The target was a probable nicotinate-nucleotide adenylyltransferase from Eubacteriales.

Target sequence: MKSAIGIMGGTFNPFHNGHLQLALQAHRQFELSKVLVMPSGTPAHKSTKELIAASHRCQMVSGAIADYPYLELSLLEVERKGNTYTSDTLKALHRQNPDLKIYFIIGADSLFDLPKWHEPEYVMQHCILLAANRDVHAKAELAEQKRMLEKNYGAEIAFLKTPDMPYSSTDIRKKLQAGESVDGMLPKTVEKYIREHHLYQ

Starting minibinder sequence: NDDLEAELRAAVERYNAAYRLFRENLRGGGRRDRRAALRLLARAYRNFYRAYLRFRRSGNSLADLDAFLADFFEERRF

Predicted structure:
Amino acid sequence: MKSAIGIMGGTFNPFHNGHLQLALQAHRQFELSKVLVMPSGTPAHKSTKELIAASHRCQMVSGAIADYPYLELSLLEVERKGNTYTSDTLKALHRQNPDLKIYFIIGADSLFDLPKWHEPEYVMQHCILLAANRDVHAKAELAEQKRMLEKNYGAEIAFLKTPDMPYSSTDIRKKLQAGESVDGMLPKTVEKYIREHHLYQ
Amino acid sequence: NDDLEAELRAAVERYNAAYRLFRENLRGGGRRDRRAALRLLARAYRNFYRAYLRFRRSGNSLADLDAFLADFFEERRF
């Protein structure tokens, strides 16, 4: 019997309680042996002041997940040169373990953008996409998109049940810049790290 | 080749606009509006892909266009 792992990829700028809940729910609902929380690299072609250095993003993830032994920080994408592509990540993981069963965690709205990803057939055929739905009003549209991707791209898609999470990293960054409270939105370690390093100000 | 570049840039802009419209309708639109936005997005994707293939087959590569395409191809994750 092969163990399955989850992958949660993202910029995590910053990692927040919504991200943590998604990882915990994926682990529990799909009985995953672990979930890799995998910060993306910094795109070489971008010069943006809003994307803080990968070292900070990785430290905030590390602190946030420290109490959960089945959540692990992965540096696979931050150590890669060039653009971050999910197909390359899947190839790298399967080179190490060809039979590894992977649940790749995405926001459900990304299912509608997935055809423009790099090597989208490869991505959809080399993992189970675990789509987190935060908007209950789009159930029919999500089901139709799932059917289309499965028929036309060979995808395997499951839906992750998740609490409503009404904030984003962008919302959090805006509140921090305005000096507004982010109470309840960040793990305590992340909030402390942001304060100590004067991030997002 | 300037025409191919302009066509590709326009197709990317139309795709991004269609995606924004769809995202707006997820938050507050009715089912009819969401379905209309999805049809628009599907069409915008097909038009983008056609323009993209024509551009790639021409062998053109500009430094600023490479950055433009790399930015567009960034995968929307967490």

All structures and binding changes described here were computed by a structure prediction model, and none was measured.

## Round 1: Positions 19 and 26

Tyr19Ile and Leu26Val, in the binder's first helix, gave a large predicted loss, with no reliable pose. Tyr19 had hydrogen-bonded to the backbone of target Asp109 and rested against target Asp113, whereas Leu26 only grazed the surface. Isoleucine lacks both the ring and the hydroxyl, which may have contributed. The starting design remained the current lead.

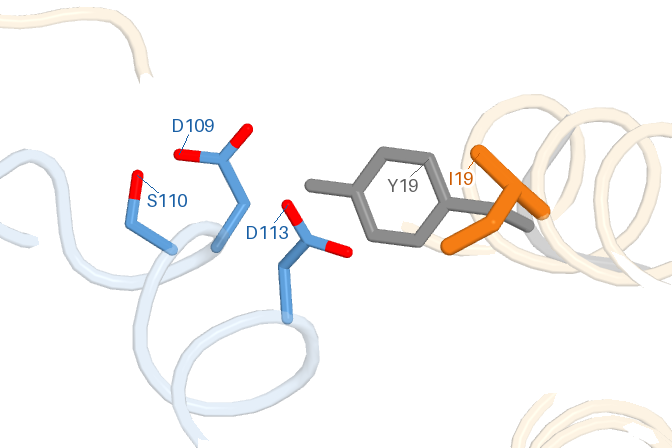
Tyr19Ile overlaid on the earlier pose near target Asp109 and Asp113, with the old side chain gray, the new one orange and target residues blue. In every panel, a dashed line is a polar contact in that particular model; the description keeps to bonds found in a majority of the models.

## Round 2: Positions 26, 67, 74 and 78

With Leu26Ile, Ala67Asn, Glu74Pro and Phe78Ser, the binder was far less likely to bind, by the model, and could not be placed confidently. Leu26 and Ala67 had been marginal contacts. In the binder's C-terminal tail, however, Glu74 had formed a salt bridge with target Lys46, and Phe78 had filled a largely hydrophobic pocket including target Met8, Phe12, Leu22 and Ile106. Proline removed the charge, and a small, polar serine probably suited the pocket poorly.

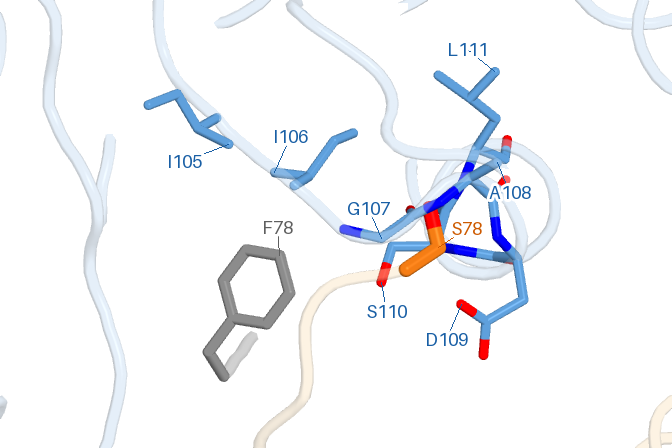
Phe78Ser overlaid on the earlier pose beside target Ile105, Ile106 and Gly107.

## Round 3: Positions 41 and 67

Leu41Tyr in the second helix and Ala67Val in the third produced a predicted loss. Tyr41 lay against target Phe112 and hydrogen-bonded to its backbone, and Val67 met target His45, where the smaller originals had made only glancing contact. Binder Arg76 lost its packing on target Asp113, but the mostly added contacts did not explain the outcome.

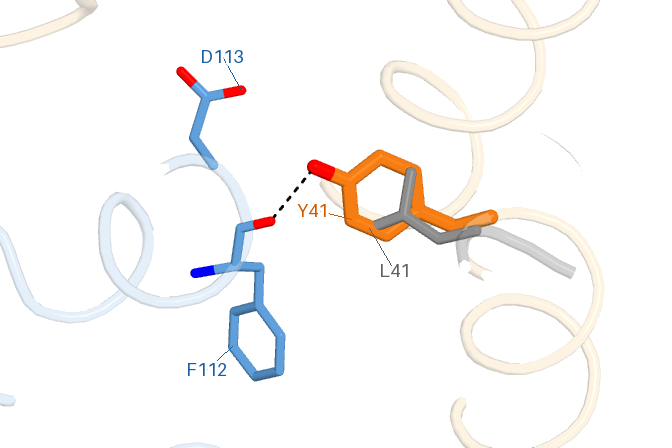
Leu41Tyr beside target Phe112 and Asp113.

## Round 4: Positions 31 and 78

A large predicted loss followed Arg31Gln and Phe78Tyr, and no dependable pose emerged. Arg31 had only brushed target Glu141, so suspicion fell on the tail. Tyrosine adds a hydroxyl to the ring, and burying that group in a mostly nonpolar pocket may have been costly.

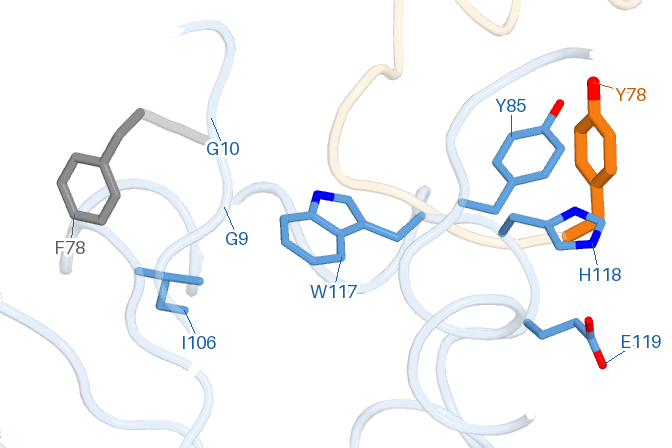
Phe78Tyr overlaid on the earlier pose, with target Gly9, Tyr85, Ile106 and Trp117.

## Round 5: Positions 22 and 75

Phe22Leu and Glu75Leu made the design much less likely to bind, by the model, leaving its placement uncertain. Phe22 had rested against target Phe112. Glu75 had packed on target Tyr85 and Trp117 while hydrogen-bonding to target Thr86 and the backbone of target His118. Leucine's side chain cannot accept such bonds, although the lost aromatic contact could also have mattered.

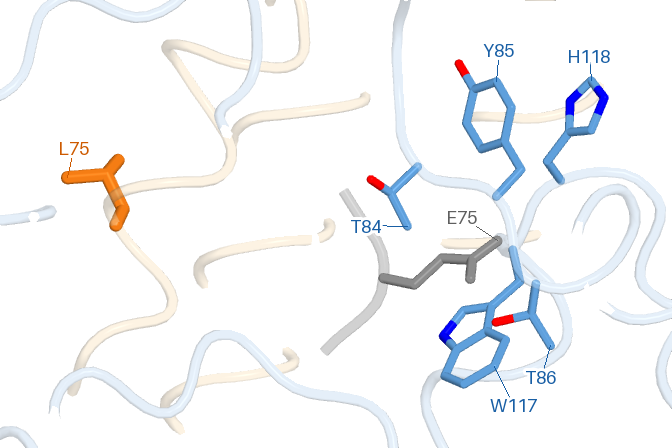
Glu75Leu overlaid on the earlier pose among target Tyr85, Thr86, Trp117 and His118.

## Round 6: Positions 72 and 75

Phe72Tyr with Glu75Asp brought a predicted loss and no trustworthy pose. Phe72, in the third helix, had packed on target Lys116 and bonded to it through the backbone. One substitution added a hydroxyl there and the other shortened the tail's acidic side chain, but this round could not separate their effects.

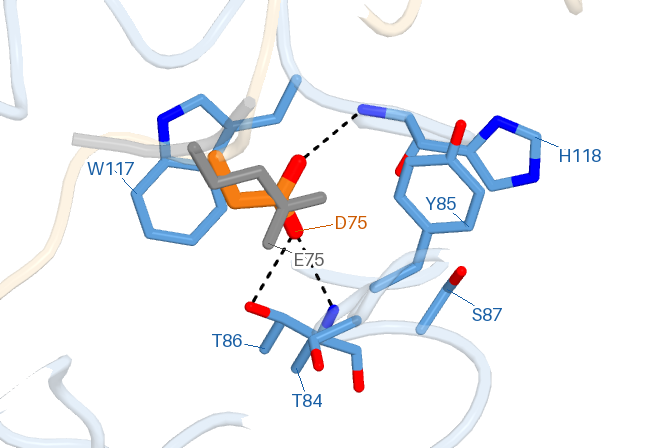
Glu75Asp near target Tyr85, Thr86, Trp117 and His118.

## Round 7: Positions 19, 38, 45 and 77

Tyr19Arg, Leu38Tyr, Tyr45Phe and Arg77Ser led to a large predicted loss, without a credible pose. Tyr19 and Tyr45 had hydrogen-bonded to the backbones of target Asp109 and Pro115, respectively, and Leu38 had packed on target Phe112 and Glu141. Binder Arg77 had formed a salt bridge with target Glu77 and lain against target Phe104 and Trp117, which calls for a charge and reach that serine lacks. No single substitution could be blamed.

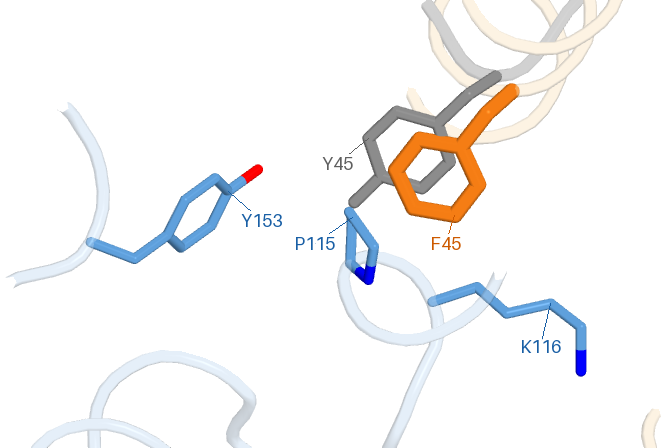
Tyr45Phe overlaid on the earlier pose near target Pro115, Lys116 and Tyr153.

## Round 8: Positions 72 and 75

Phe72Met with Glu75Asp left predicted binding essentially unchanged. Met72 kept the backbone bond to target Lys116 but not the packing. Asp75 retained the hydrogen bonds to target Thr86 and His118 and the contact with target Trp117, while losing target Tyr85. The shorter acid was thus tolerated here, which pointed to Tyr72, at least in that pairing, as the problem in round 6. The starting design stayed the current lead.

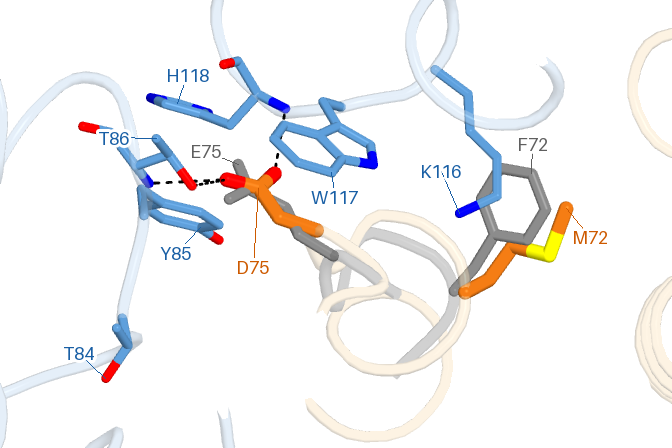
Glu75Asp and Phe72Met with target Thr86, Lys116, Trp117 and His118.

## Round 9: Positions 52 and 78

Tyr52Arg and Phe78Ile yielded a predicted gain, and both were carried forward in the current lead. Position 52, in the second helix, made no steady contact before or after. Ile78 touched less of the pocket than phenylalanine but still packed on target Met8, Phe12, His19 and Ile106, and binder Arg77 gained backbone hydrogen bonds to target Gly107 and Ser110. A compact side chain that, unlike serine or tyrosine, was wholly nonpolar may have let the tail settle better, though its effect was not isolated.

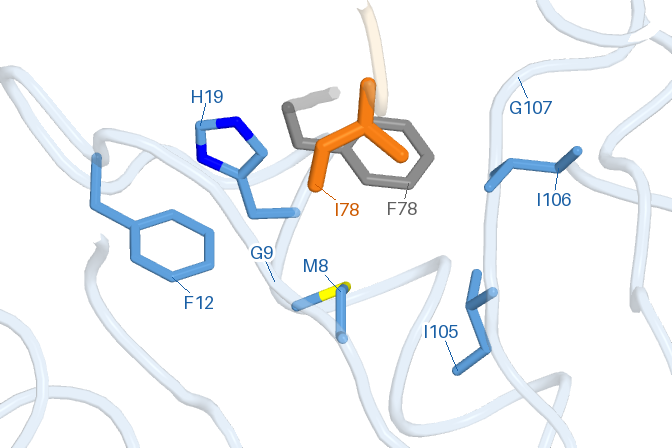
Phe78Ile among target Met8, Phe12, His19 and Ile106.

## Round 10: Positions 62 and 73

Leu62Gln and Phe73Arg left the binder less likely to bind, by the model, than the current lead. Position 62 remained without a steady contact, and position 73 stayed peripheral, though it now placed a positive charge near target Lys116. Elsewhere, binder Tyr45 lost its hydrogen bond to target Pro115 and its packing on target Lys116, while binder Tyr15 exchanged hydrogen-bond partners. This rearrangement may have been unfavorable.

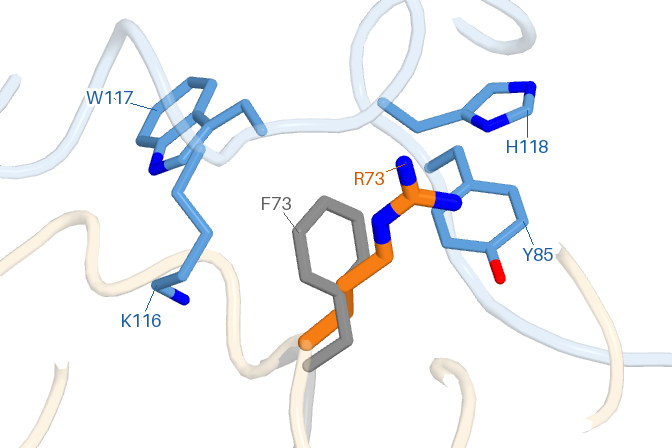
Phe73Arg near target Tyr85, Lys116 and His118.

## Round 11: Positions 22, 38, 71 and 75

The combination of Phe22Trp, Leu38Lys, Asp71Gln and Glu75Thr caused a large predicted loss, with no convincing pose. Phe22 and Leu38 had both packed on target Phe112, and Asp71 on target His45. Lysine brought a charge to a hydrophobic contact, and threonine lacked the carboxylate with which both glutamate and aspartate had engaged target Thr86 and His118. Either could have contributed.

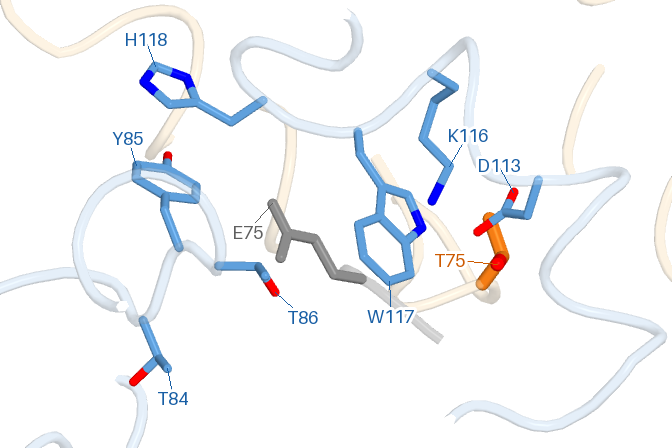
Glu75Thr overlaid on the earlier pose near target Tyr85, Thr86, Trp117 and His118.

## Round 12: Positions 22 and 38

Phe22Tyr and Leu38Phe made binding far less likely, by the model, and the complex was not confidently resolved. Both substitutions enlarged side chains that had met target Phe112. Crowding in this particular background was possible, but without a pose the cause remained unclear.

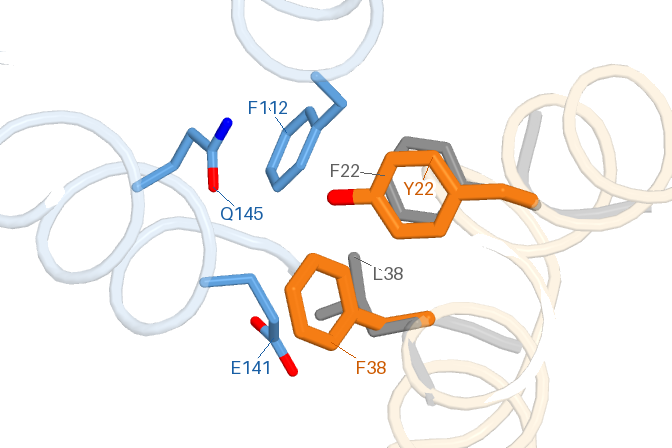
Leu38Phe and Phe22Tyr overlaid on the earlier pose beside target Phe112, Glu141 and Gln145.

## Round 13: Positions 22, 23, 73 and 74

Phe22Tyr, Arg23His, Phe73Arg and Glu74Pro together gave a large predicted loss and no settled pose. The rings at 22 and 73 had contacted target Phe112 and skirted target Tyr85, respectively. Arg23 and Glu74 had formed salt bridges with target Asp109 and Lys46, which mostly neutral histidine and uncharged proline were unlikely to replace. Proline may also have constrained the tail.

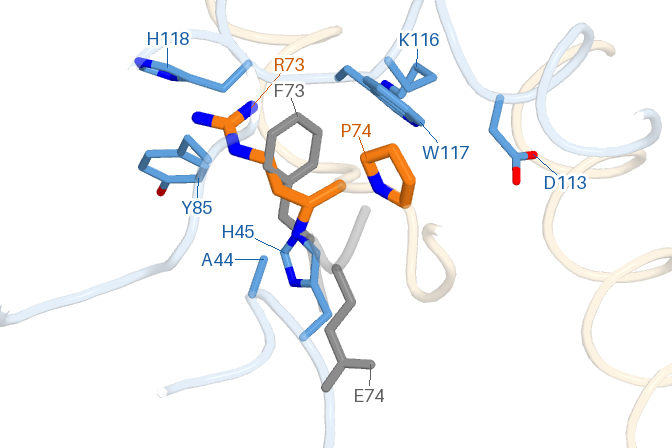
Glu74Pro and Phe73Arg overlaid on the earlier pose near target His45, Tyr85 and Lys116.

## Round 14: Positions 38 and 45

Leu38Phe and Tyr45His, both in the second helix, gave a predicted gain and entered the current lead. Phe38 kept leucine's contacts with target Phe112 and Glu141 and also reached target Glu144. Binder His45 gave up tyrosine's backbone bond to target Pro115 and its contact with target Lys116. It still packed on target Pro115, now also met target Met148, and hydrogen-bonded to target Tyr153. A smaller polar ring appeared to suit this site, and it may have helped accommodate Phe38, which had been part of a predicted loss in round 12.

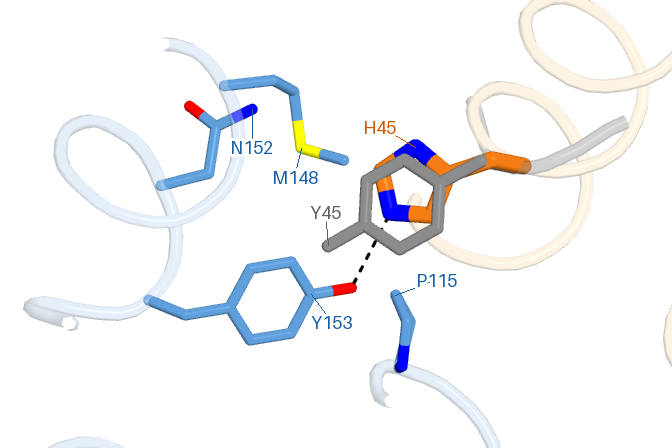
Tyr45His with target Pro115, Met148 and Tyr153, the old binder overlaid on the new pose.

## Round 15: Positions 13, 15, 22 and 62

With Glu13Arg, Tyr15Phe, Phe22Tyr and Leu62Gln, the design was more likely to bind, by the model, and became the current lead. Position 13 made no steady contact in either form. Phe15 lost tyrosine's bond to the backbone of target Phe112 and packed on target Asp113 and Lys116, while binder His45 took up a bond to that backbone. Tyr22 kept the contact with target Phe112 and added hydrogen bonds to target His137 and Glu141, and Gln62 gained one to target Glu121. Both had appeared in earlier predicted losses, so their value probably depended on the surrounding substitutions.

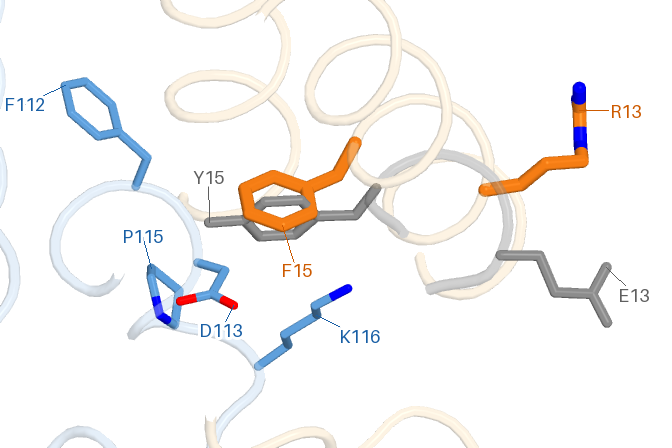
Tyr15Phe and Glu13Arg, with target Phe112, Asp113, Pro115 and Lys116.

## What the predictions favored

The best design combined the substitutions of rounds 9, 14 and 15. It had a confidently modelled interface and a large predicted gain over the start.

Final sequence: NDDLEAELRAAVRRFNAAYRLYRENLRGGGRRDRRAAFRLLARAHRNFYRARLRFRRSGNSQADLDAFLADFFEERRI

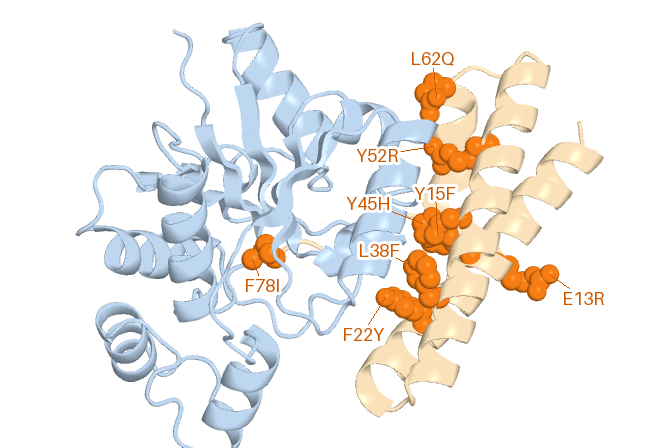
The final complex, with the target pale blue, the binder pale orange and side chains that differ from the start as orange spheres.

In the binder's tail, the predictions favored an acid at 75 for target Thr86 and His118, arginine at 77 for target Glu77, and a nonpolar residue at 78, preferably isoleucine, for the pocket at target Ile106.

On the helices, they favored surrounding target Phe112 with Tyr19, Tyr22, Phe38 and Leu41, and placing a small polar ring, His45, beside target Pro115. Polar side chains completed the modelled interface: Tyr22 bonded to target His137 and Glu141, while Arg52, initially without a steady contact, joined Gln62 at target Glu121.

The predictions argued against hydroxyl-bearing residues at 78, neutral residues at 75, proline at 74, arginine at 73, a charge at 38, and replacing Tyr19 or Arg77. Because every round combined substitutions, these preferences remained inferences, and larger rings at 22 and 38 were favored only in designs that also carried binder His45.